The residue that stands out on this target is an aspartate partway along an acidic helix, because a whole cluster of the binder's side chains converges on it. The target is a DUF3240 family protein, and the sequence used here may be only one of its domains.

Target sequence: MEYLLRLNIPPNLEEDVVDFLLGSDGIKGFQSLPVRGHGLAGAMSIAEQVAGRRQRIQFEIMLDADRLDALLQRLEEAFPVRDAIYWVTPIVRSGRLLATADS

The binder is a minibinder of 66 residues, built from strands and a helix.

Starting binder sequence: MKKKKKKIKVKIQKITPEQERRFREHYRRRRSVKRTVRLPDGKLRPVTVDYKFIGGYRIKIYYLDN

Here is the predicted structure of the unmutated complex.
């Protein structure tokens, strides 16, 4: 069973999180995308308020279900930030459109 | 004359061959990246981070930008 972990962070952490995930075990893949946050409390800098931006980076991380707790704990240890949030959804099915040879 | 940068931190990480492949693909030929890091004094500073791969390890070297 596979999970999709969505991790929403301040933009200045993006490269650090990419680097962390590249060195992590048990991750099938991940991507990041810029998103605009709405309804999030505080933490906007003055520059962000002036620019009218609530810019966040959302990581979408695919992993096996039995790897989730270890990854979350490592993320909490590596990125002890209060304005990072996450949620998890099950993946019903995933695959490559052009399947590789059986391993 | 080379530009001198002050080395401020070295981190060494044991990696698997698969992790090394992922790092090499992501960074390609980039030996260094610029980041903003918080120093122990609480100040955010621009730094350059160099990466080296040696014998199952990745070495990160942090330099203060001049």
């Amino acid at each position: 069973m596979e999970y999709l972990l969505r991790l929403n962070i301040p933009p200045n952490l993006e490269e650090d999180v990419v680097d962390f995930l590249l060195g992590s075990d048990g991750i099938k893949g991940f991507q990041s995308l810029p998103v605009r946050g709405h309804g999030l409390a505080g933490a906007m800098s003055i520059a962000e308020q002036v620019a009218g931006r609530r810019q966040r980076i959302q990581f979408e991380i695919m992993l096996d279900a039995d790897r989730l707790d270890a990854l979350l704990q490592r993320l909490e240890e590596a990125f002890p930030v209060r304005d990072a949030i996450y949620w998890v959804t099950p993946i019903v099915r995933s695959g490559r459109l052009l399947a590789t040879a059986d391993s | 004359m080379k530009k001198k940068k002050k080395k401020i931190k070295v981190k060494i990480q044991k990696i698997t061959p698969e992790q090394e492949r992922r790092f090499r693909e992501h960074y390609r030929r980039r030996r260094s990246v610029k980041r903003t890091v918080r120093l122990p004094d609480g100040k955010l500073r621009p730094v350059t981070v160099d990466y080296k791969f040696i014998g199952g390890y990745r070495i990160k070297i942090y330099y203060l930008d001049n």

The aspartate is the target's D19. Around it lie E15, D16, V18, F20, L22 and G23, all in helices, followed by S24 and D25 in a loop. The site therefore offers negative charge on one side and, near L22 and G23, a small greasy patch with exposed backbone.

The starting binder met the charge with R35, R58 and K60, all on strands and all in salt bridges with D19; R35 also paired with D16. Its helix 1 supplied the rest. Y27 hydrogen-bonded to D19, F23 sat against D19, L22 and G23, and H26 lay on V18 and L22. Q19 rested on G23 and hydrogen-bonded to its backbone and to D25, while R22 hydrogen-bonded to the backbone of S24.

Everything below is computed: the complexes are models, and the binding outcomes are predictions drawn from them, not measurements. Each design was compared with the current lead, which at first was the starting binder.

## Design 1: Q19L and R35Y

This design carried two mutations, Q to L at position 19 and R to Y at position 35. Predicted outcome: a loss of affinity, so the current lead stayed. In the lead, Q19 on helix 1 hydrogen-bonded to D25 and to the backbone of G23, and R35 on strand 2 formed salt bridges with D16 and D19. The model could not place either new side chain reliably. Leucine cannot hydrogen-bond through its side chain and tyrosine carries no positive charge, so lost polar contacts may explain the drop, but the two mutations cannot be separated.

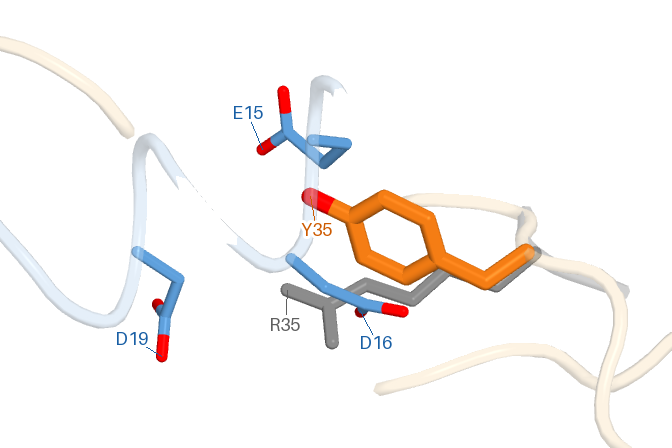
R35Y laid onto the earlier design's pose, with the old side chain in gray, the new one in orange and the target's E15, D16 and D19 in blue. These views use one predicted model apiece and draw its polar contacts as dashes; the text goes by what most predictions agree on, which may be fewer bonds.

## Design 2: Y27F and R35I

Here Y became F at position 27 and R became I at position 35. Together the mutations may have rendered the binder less potent than the current lead, according to the prediction, and they were not kept. Y27, on helix 1, had hydrogen-bonded to the target's D19, and R35 had paired with D16 and D19. Neither replacement was placed with confidence. Phenylalanine is tyrosine without the hydroxyl, and isoleucine is uncharged, so both mutations probably took away something polar that the acidic helix could use. How the loss divides between them is unknown.

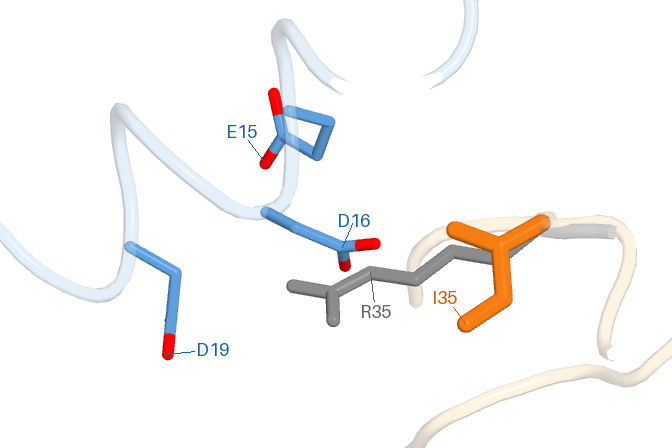
R35I laid onto the earlier design's pose, near the target's E15, D16 and D19.

## Design 3: I61A

The only mutation was I to A at position 61. Probably it left the binder gripping the target just as tightly, as far as the prediction can tell, and the current lead stayed. I61 lies on strand 4 and had no lasting contact with the target; nor did the alanine. The model did show binder R22 newly hydrogen-bonding to the backbone of the target's I27, with no visible benefit. Trimming a side chain that does not reach the target would be expected to matter little to the interface itself.

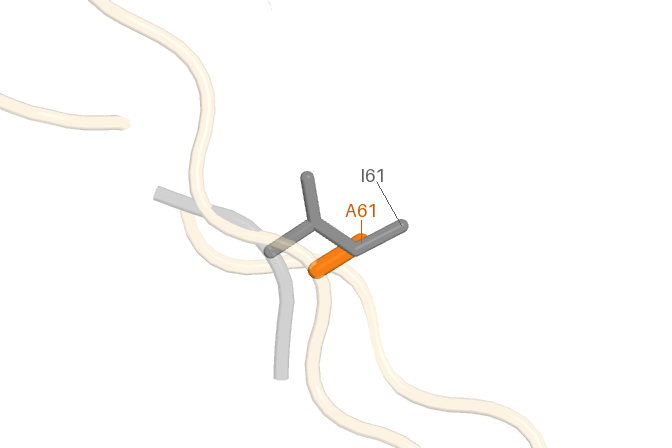
I61A on the binder, with no target residue close enough to be drawn.

## Design 4: R29D and R38E

Two arginines were swapped for acids: R to D at position 29 and R to E at position 38. It would seem that the pair left predicted affinity higher, and this design became the current lead. R29 is in a loop and R38 on strand 2, and neither residue touched the target steadily before or after. The one recorded change at the interface was a loss, R35's salt bridge with D19, though R35 kept its pairing with D16. The contacts therefore do not explain the gain. One possibility is that the acids eased repulsion within a binder crowded with lysine and arginine. Neither mutation can be credited alone.

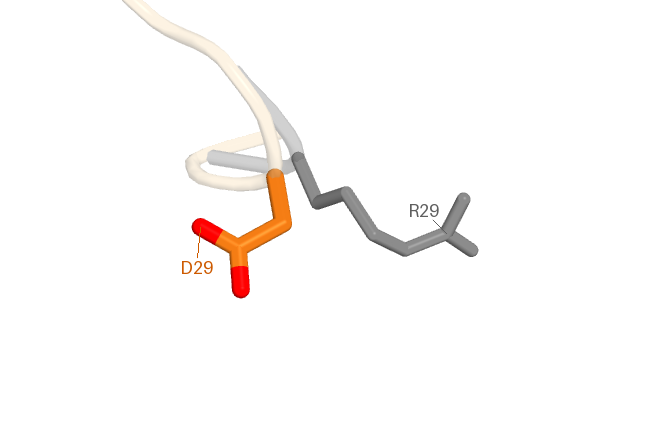
R29D in its loop on the binder, with no target residue close enough to be drawn.

## Design 5: Q13H and F23R

This design combined Q to H at position 13 with F to R at position 23. Once assessed, the binder underperformed the current lead by a wide margin in the prediction, and the lead stayed. Q13, on strand 1, had made only a marginal contact with G23. F23, on helix 1, had been buried against L22 and G23. Neither new side chain had a reliable position in the model. Arginine is charged and poorly suited to a greasy patch, which may account for much of the fall, although Q13H changed at the same time.

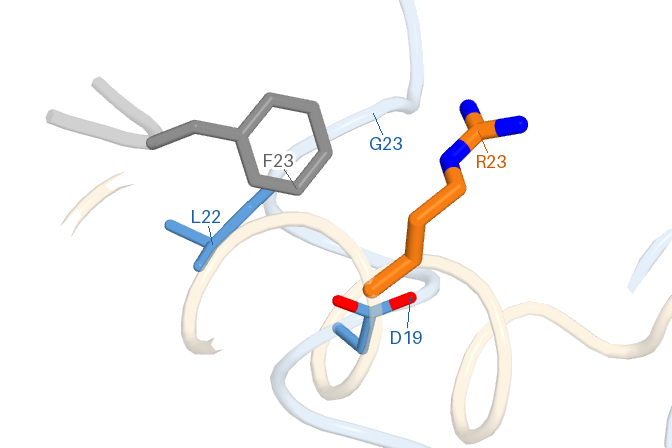
F23R laid onto the earlier design's pose, near the target's D19, L22 and G23.

## Design 6: V33M and R58F

V became M at position 33 and R became F at position 58. Predicted outcome: a gain of affinity, making this the current lead. M33, on strand 2, had no steady contact with the target, like the valine before it. On strand 4, R58 gave up its salt bridge with D19, and F58 only grazed that residue. Elsewhere, K11 gained a salt bridge with D16, Q13 a hydrogen bond to the backbone of D19, and R22 one to the backbone of L22, while R35 lost its salt bridge with D16. The new contacts may have outweighed the lost ones, but the design does not show which mutation mattered.

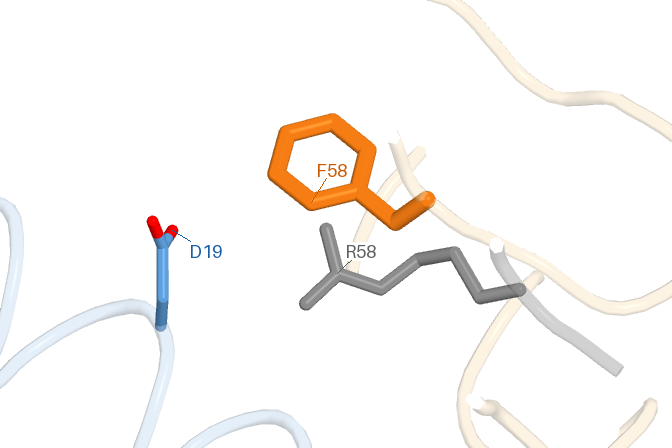
R58F on the binder, beside the target's D19.

## Design 7: Q19S

Q was changed to S at position 19, alone. The mutation may have rendered the binder about as potent as the current lead, by prediction, and the lead stayed. Serine is much shorter than glutamine, and it lost the hydrogen bonds to D25 and the backbone of G23, keeping only light contact with L22 and G23. Other contacts went too: E38 with N12, Y51 with the side of E15, and K60 with D16. That so little changed in the outcome suggests that Q19's hydrogen bonds contributed modestly, but the contacts alone would have pointed to a loss.

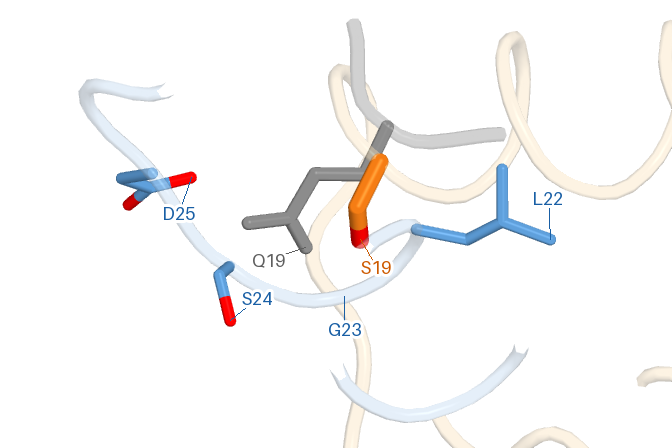
Q19S on helix 1 of the binder, near the target's L22, G23, S24 and D25.

## Design 8: Y51I

The single mutation was Y to I at position 51. Probably it left the binder holding the target more tightly, in the model's estimate, and this design became the current lead. Y51, on strand 3, had lain against E15 and hydrogen-bonded to it; I51 made no steady contact. E38's hydrogen bond to N12 and K60's salt bridge with D16 also disappeared. On the other side of the balance, F58 now sat firmly against D19. That aromatic contact may have helped, but on the whole the listed contacts do not account for the gain.

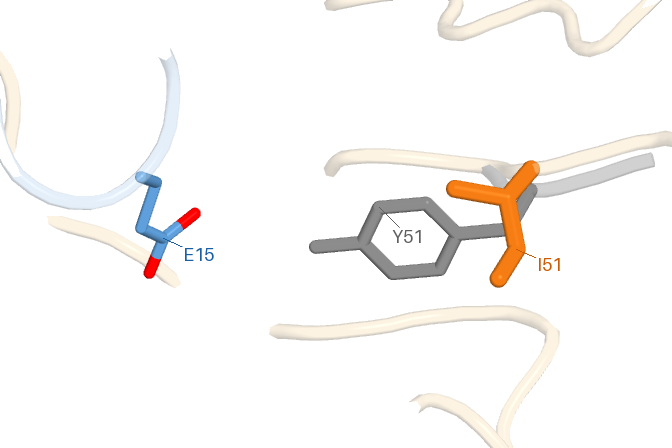
Y51I on strand 3 of the binder, near the target's E15.

## Design 9: Q19S and H26R

Q19S returned, this time with H to R at position 26. It would seem that the pair left predicted affinity much lower, and neither mutation was kept. As before, S19 made only light contact with L22 and G23. R26, on helix 1, still lay against V18 and L22 and even gained a salt bridge with E15, yet the binder shifted in its pose. Q19S alone had been close to neutral in the previous lead, so suspicion falls on H26R. Arginine's greater size and charge may have disturbed the fit at V18 and L22.

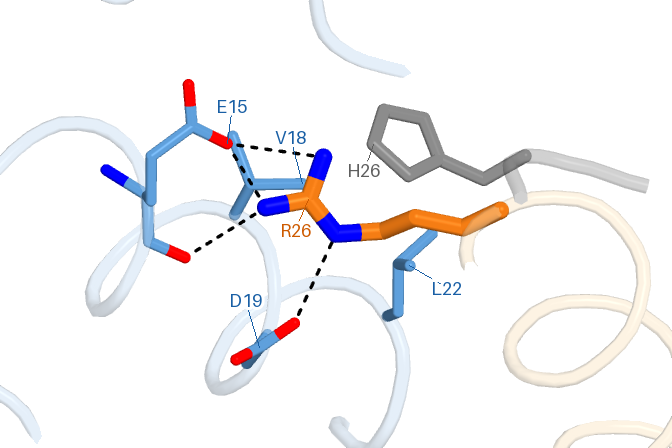
H26R on helix 1 of the binder, near the target's E15, V18, D19 and L22.

## Design 10: F23N and F58M

Both phenylalanines at the interface were replaced, F to N at position 23 and F to M at position 58. Once assessed, the binder was predicted to fall far short of the current lead, which stayed. F23 had covered D19, L22 and G23, and F58 had sat against D19. The model gave no trustworthy position for either replacement. Asparagine is small and polar and methionine is not aromatic, so the likely cost is lost aromatic surface, shared between the two positions in unknown proportion.

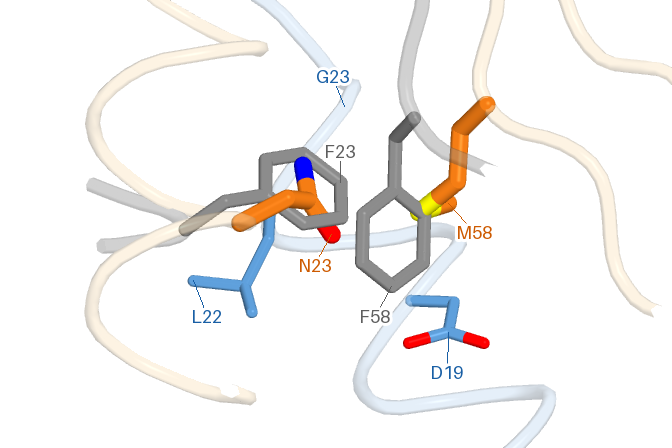
F23N and F58M on the binder, near the target's D19, L22 and G23.

## Design 11: F23Y

F was changed to Y at position 23, and nothing else. Predicted outcome: a large loss of affinity, and the current lead stayed. Tyrosine keeps the aromatic ring and adds one hydroxyl, but the model could not settle where it went, so the fate of the contacts with D19, L22 and G23 is unclear. Because this mutation stood alone, the fall belongs to it. The added polar group probably had no comfortable place against the greasy patch.

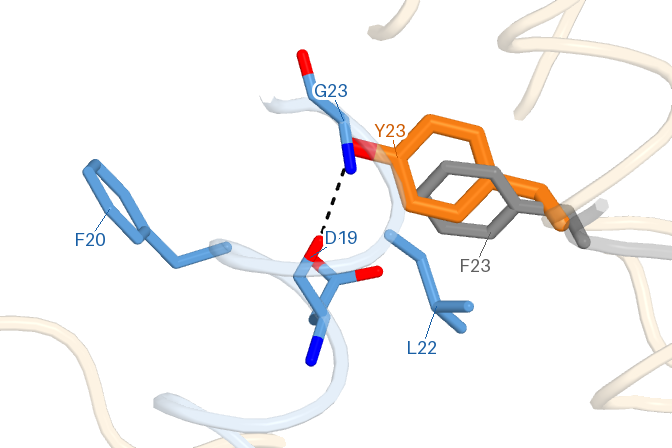
F23Y on helix 1 of the binder, near the target's D19, F20, L22 and G23.

## Design 12: Q19Y

Position 19 changed again, from Q to Y. The mutation may have rendered the binder far less potent than the current lead, by prediction, so it was dropped. On paper the contacts looked healthy: Y19 lay against G23, S24 and D25 and kept a hydrogen bond to D25, though it lost the one to the backbone of G23. R22 also came to rest on L22. The bulky ring may have fitted poorly where smaller side chains had sat, a cost that a list of contacts would not show.

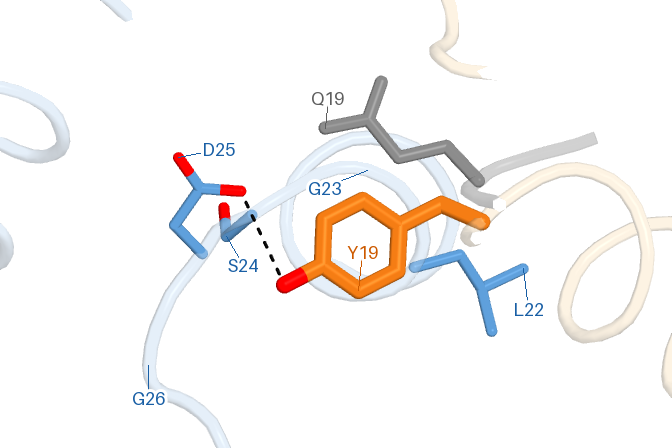
Q19Y on helix 1 of the binder, near the target's L22, G23, S24, D25 and G26.

## Design 13: Q13Y and F23H

Q became Y at position 13 and F became H at position 23. Probably the pair left the binder holding the target much less tightly, again by prediction, and the current lead stayed. Q13 had hydrogen-bonded to the backbone of D19; Y13 lay against D19 instead. H23 hydrogen-bonded to the backbone of D19 and kept its contact with L22, but lost G23. Histidine is smaller and more polar than phenylalanine, which probably weakened the greasy contact. Q13Y may have added to the damage.

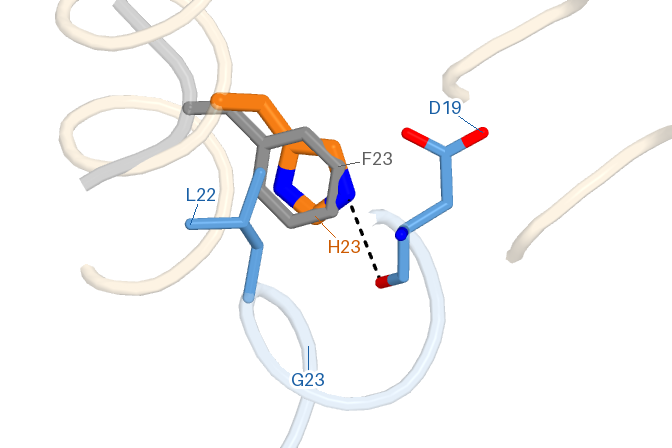
F23H on helix 1 of the binder, near the target's D19, L22 and G23.

## Design 14: R22Q

The mutation was R to Q at position 22. It would seem that it left predicted affinity lower, and the current lead stayed. R22, on helix 1, had hydrogen-bonded to the backbone of L22 and S24 and formed a salt bridge with D25. Q22 kept only a faint contact with L22. Glutamine is polar but uncharged, so it could not replace the salt bridge, a likely reason for the loss.

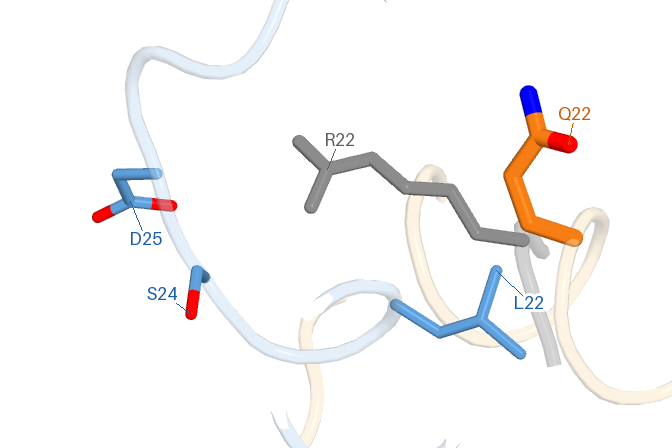
R22Q on helix 1 of the binder, near the target's L22, S24 and D25.

## Design 15: Q13K and R35H

This design joined Q to K at position 13 with R to H at position 35. Once assessed, the binder was predicted to underperform the current lead, which stayed. K13 lost the hydrogen bond to the backbone of D19 and only skimmed that residue. By this stage R35 was paired with E15; H35 still lay against E15 but without the salt bridge, and K60 lost its own salt bridge with E15. Histidine is a less dependable positive charge than arginine, which may explain part of the drop. The share owed to Q13K is unknown.

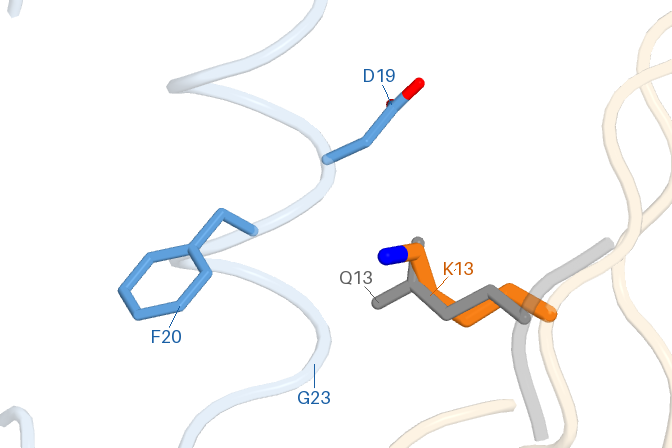
Q13K on strand 1 of the binder, near the target's D19, F20 and G23.

## Design 16: Q19K and H26K

Two lysines came in on helix 1, Q to K at position 19 and H to K at position 26. Predicted outcome: a loss of affinity, with the current lead unchanged. K19 hydrogen-bonded to the backbone of L22 and S24 and stayed against G23, but lost D25. K26 gained a salt bridge with D19 and gave up V18 and L22. The pose shifted, and K11 lost its salt bridge with D16 while Q13 moved from the backbone of D19 to F20. One new salt bridge apparently did not repay the lost greasy contact, though the two mutations cannot be told apart.

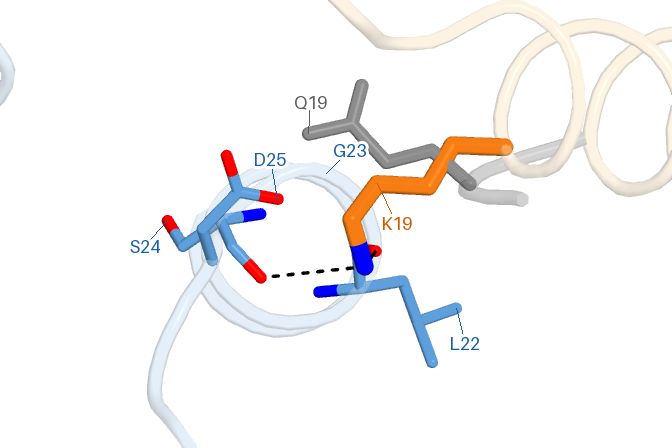
Q19K on helix 1 of the binder, near the target's L22, G23, S24 and D25.

## Design 17: M33V and K34R

M went back to V at position 33, together with K to R at position 34. The pair may have rendered the binder less potent than the current lead, by prediction, and it was not adopted. Both positions are on strand 2, and neither touched the target steadily before or after. The only recorded change was K60 losing its salt bridge with E15. That may have contributed, but the contacts do not show how either mutation caused it.

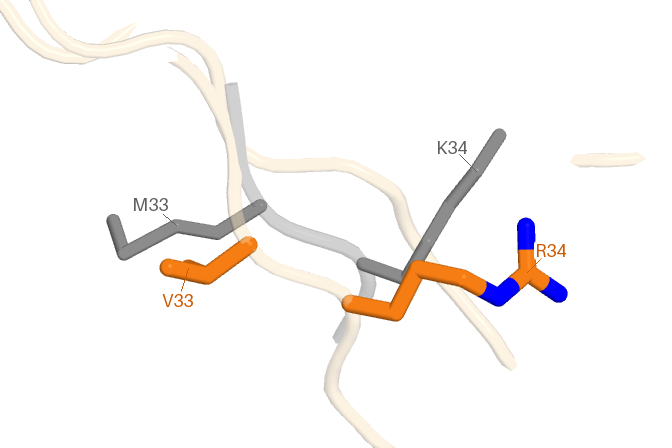
M33V and K34R on strand 2 of the binder, with no target residue close enough to be drawn.

## Design 18: Y27L

Y was changed to L at position 27, alone. Probably it left the binder holding the target far less tightly, in prediction, and the current lead stayed. Y27 had hydrogen-bonded to D19, while L27 had no steady contact with the target, and K60 lost its salt bridge with E15. Leucine has neither a hydroxyl nor an aromatic ring, so it could not replace the bond to D19, the likeliest reason for the fall.

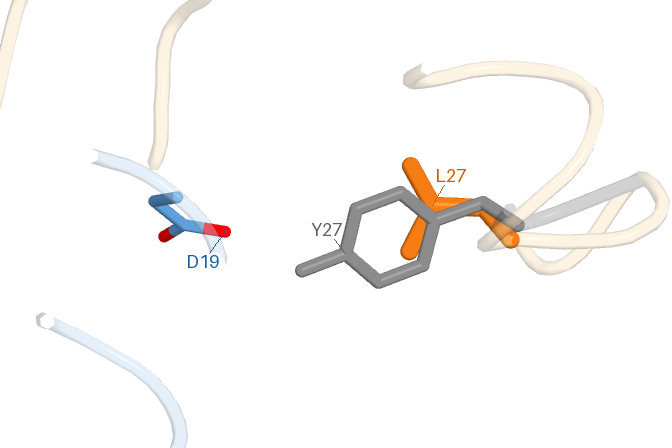
Y27L on helix 1 of the binder, near the target's D19.

## The overall best

The best binder was Design 8, which carries R29D, R38E, V33M, R58F and Y51I. It was predicted to bind far better than the starting binder, and its modelled interface was confident.

Final binder sequence: MKKKKKKIKVKIQKITPEQERRFREHYRDRRSMKRTVELPDGKLRPVTVDIKFIGGYFIKIYYLDN

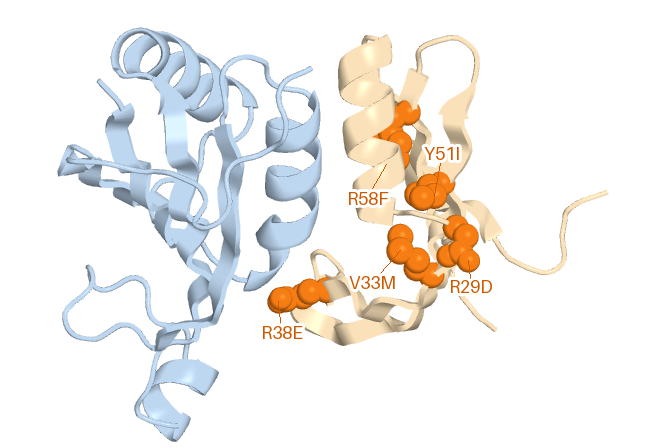
The whole final complex, with the target in pale blue, the binder in pale orange and the side chains that differ from the start as orange spheres.

## What this target wants from a binder

The predictions favor a binder whose helix 1 covers L22 and G23 while its strands bring positive charge to E15, D16 and D19.

Position 23 is the clearest case. It wants phenylalanine, aromatic and nonpolar, against D19, L22 and G23. Every replacement tried was more polar and came with a large predicted loss, and tyrosine did so alone. Other nonpolar side chains were not tested there.

Position 27 wants a tyrosine to hydrogen-bond to D19; leucine alone was costly, and phenylalanine did poorly in company. Position 22 wants arginine, for D25 and the nearby backbone. Position 35 also appears to want arginine, and K11 and K60 supply further salt bridges, though neither lysine was varied.

Position 26 seems to suit histidine, resting on V18 and L22. Arginine and lysine there each gained a salt bridge, yet both designs fell, always with a change at position 19 alongside. Position 19 tolerated serine when changed alone but not tyrosine, so bulk is best avoided there. Glutamine at position 13 looks worth keeping for the backbone of D19, although it was only ever changed together with another residue.

At position 58, phenylalanine against D19 came in with a gain, but V33M arrived with it. Away from the main contacts, Y51I helped on its own, and the acids at positions 29 and 38 helped as a pair, for reasons the contacts do not reveal.

The broader lesson is that an acidic site does not reward positive charge everywhere. The predictions favor keeping it where it already pairs well, protecting the greasy contacts beside it, and not trusting a new hydrogen bond or salt bridge to make up for a disturbed fit.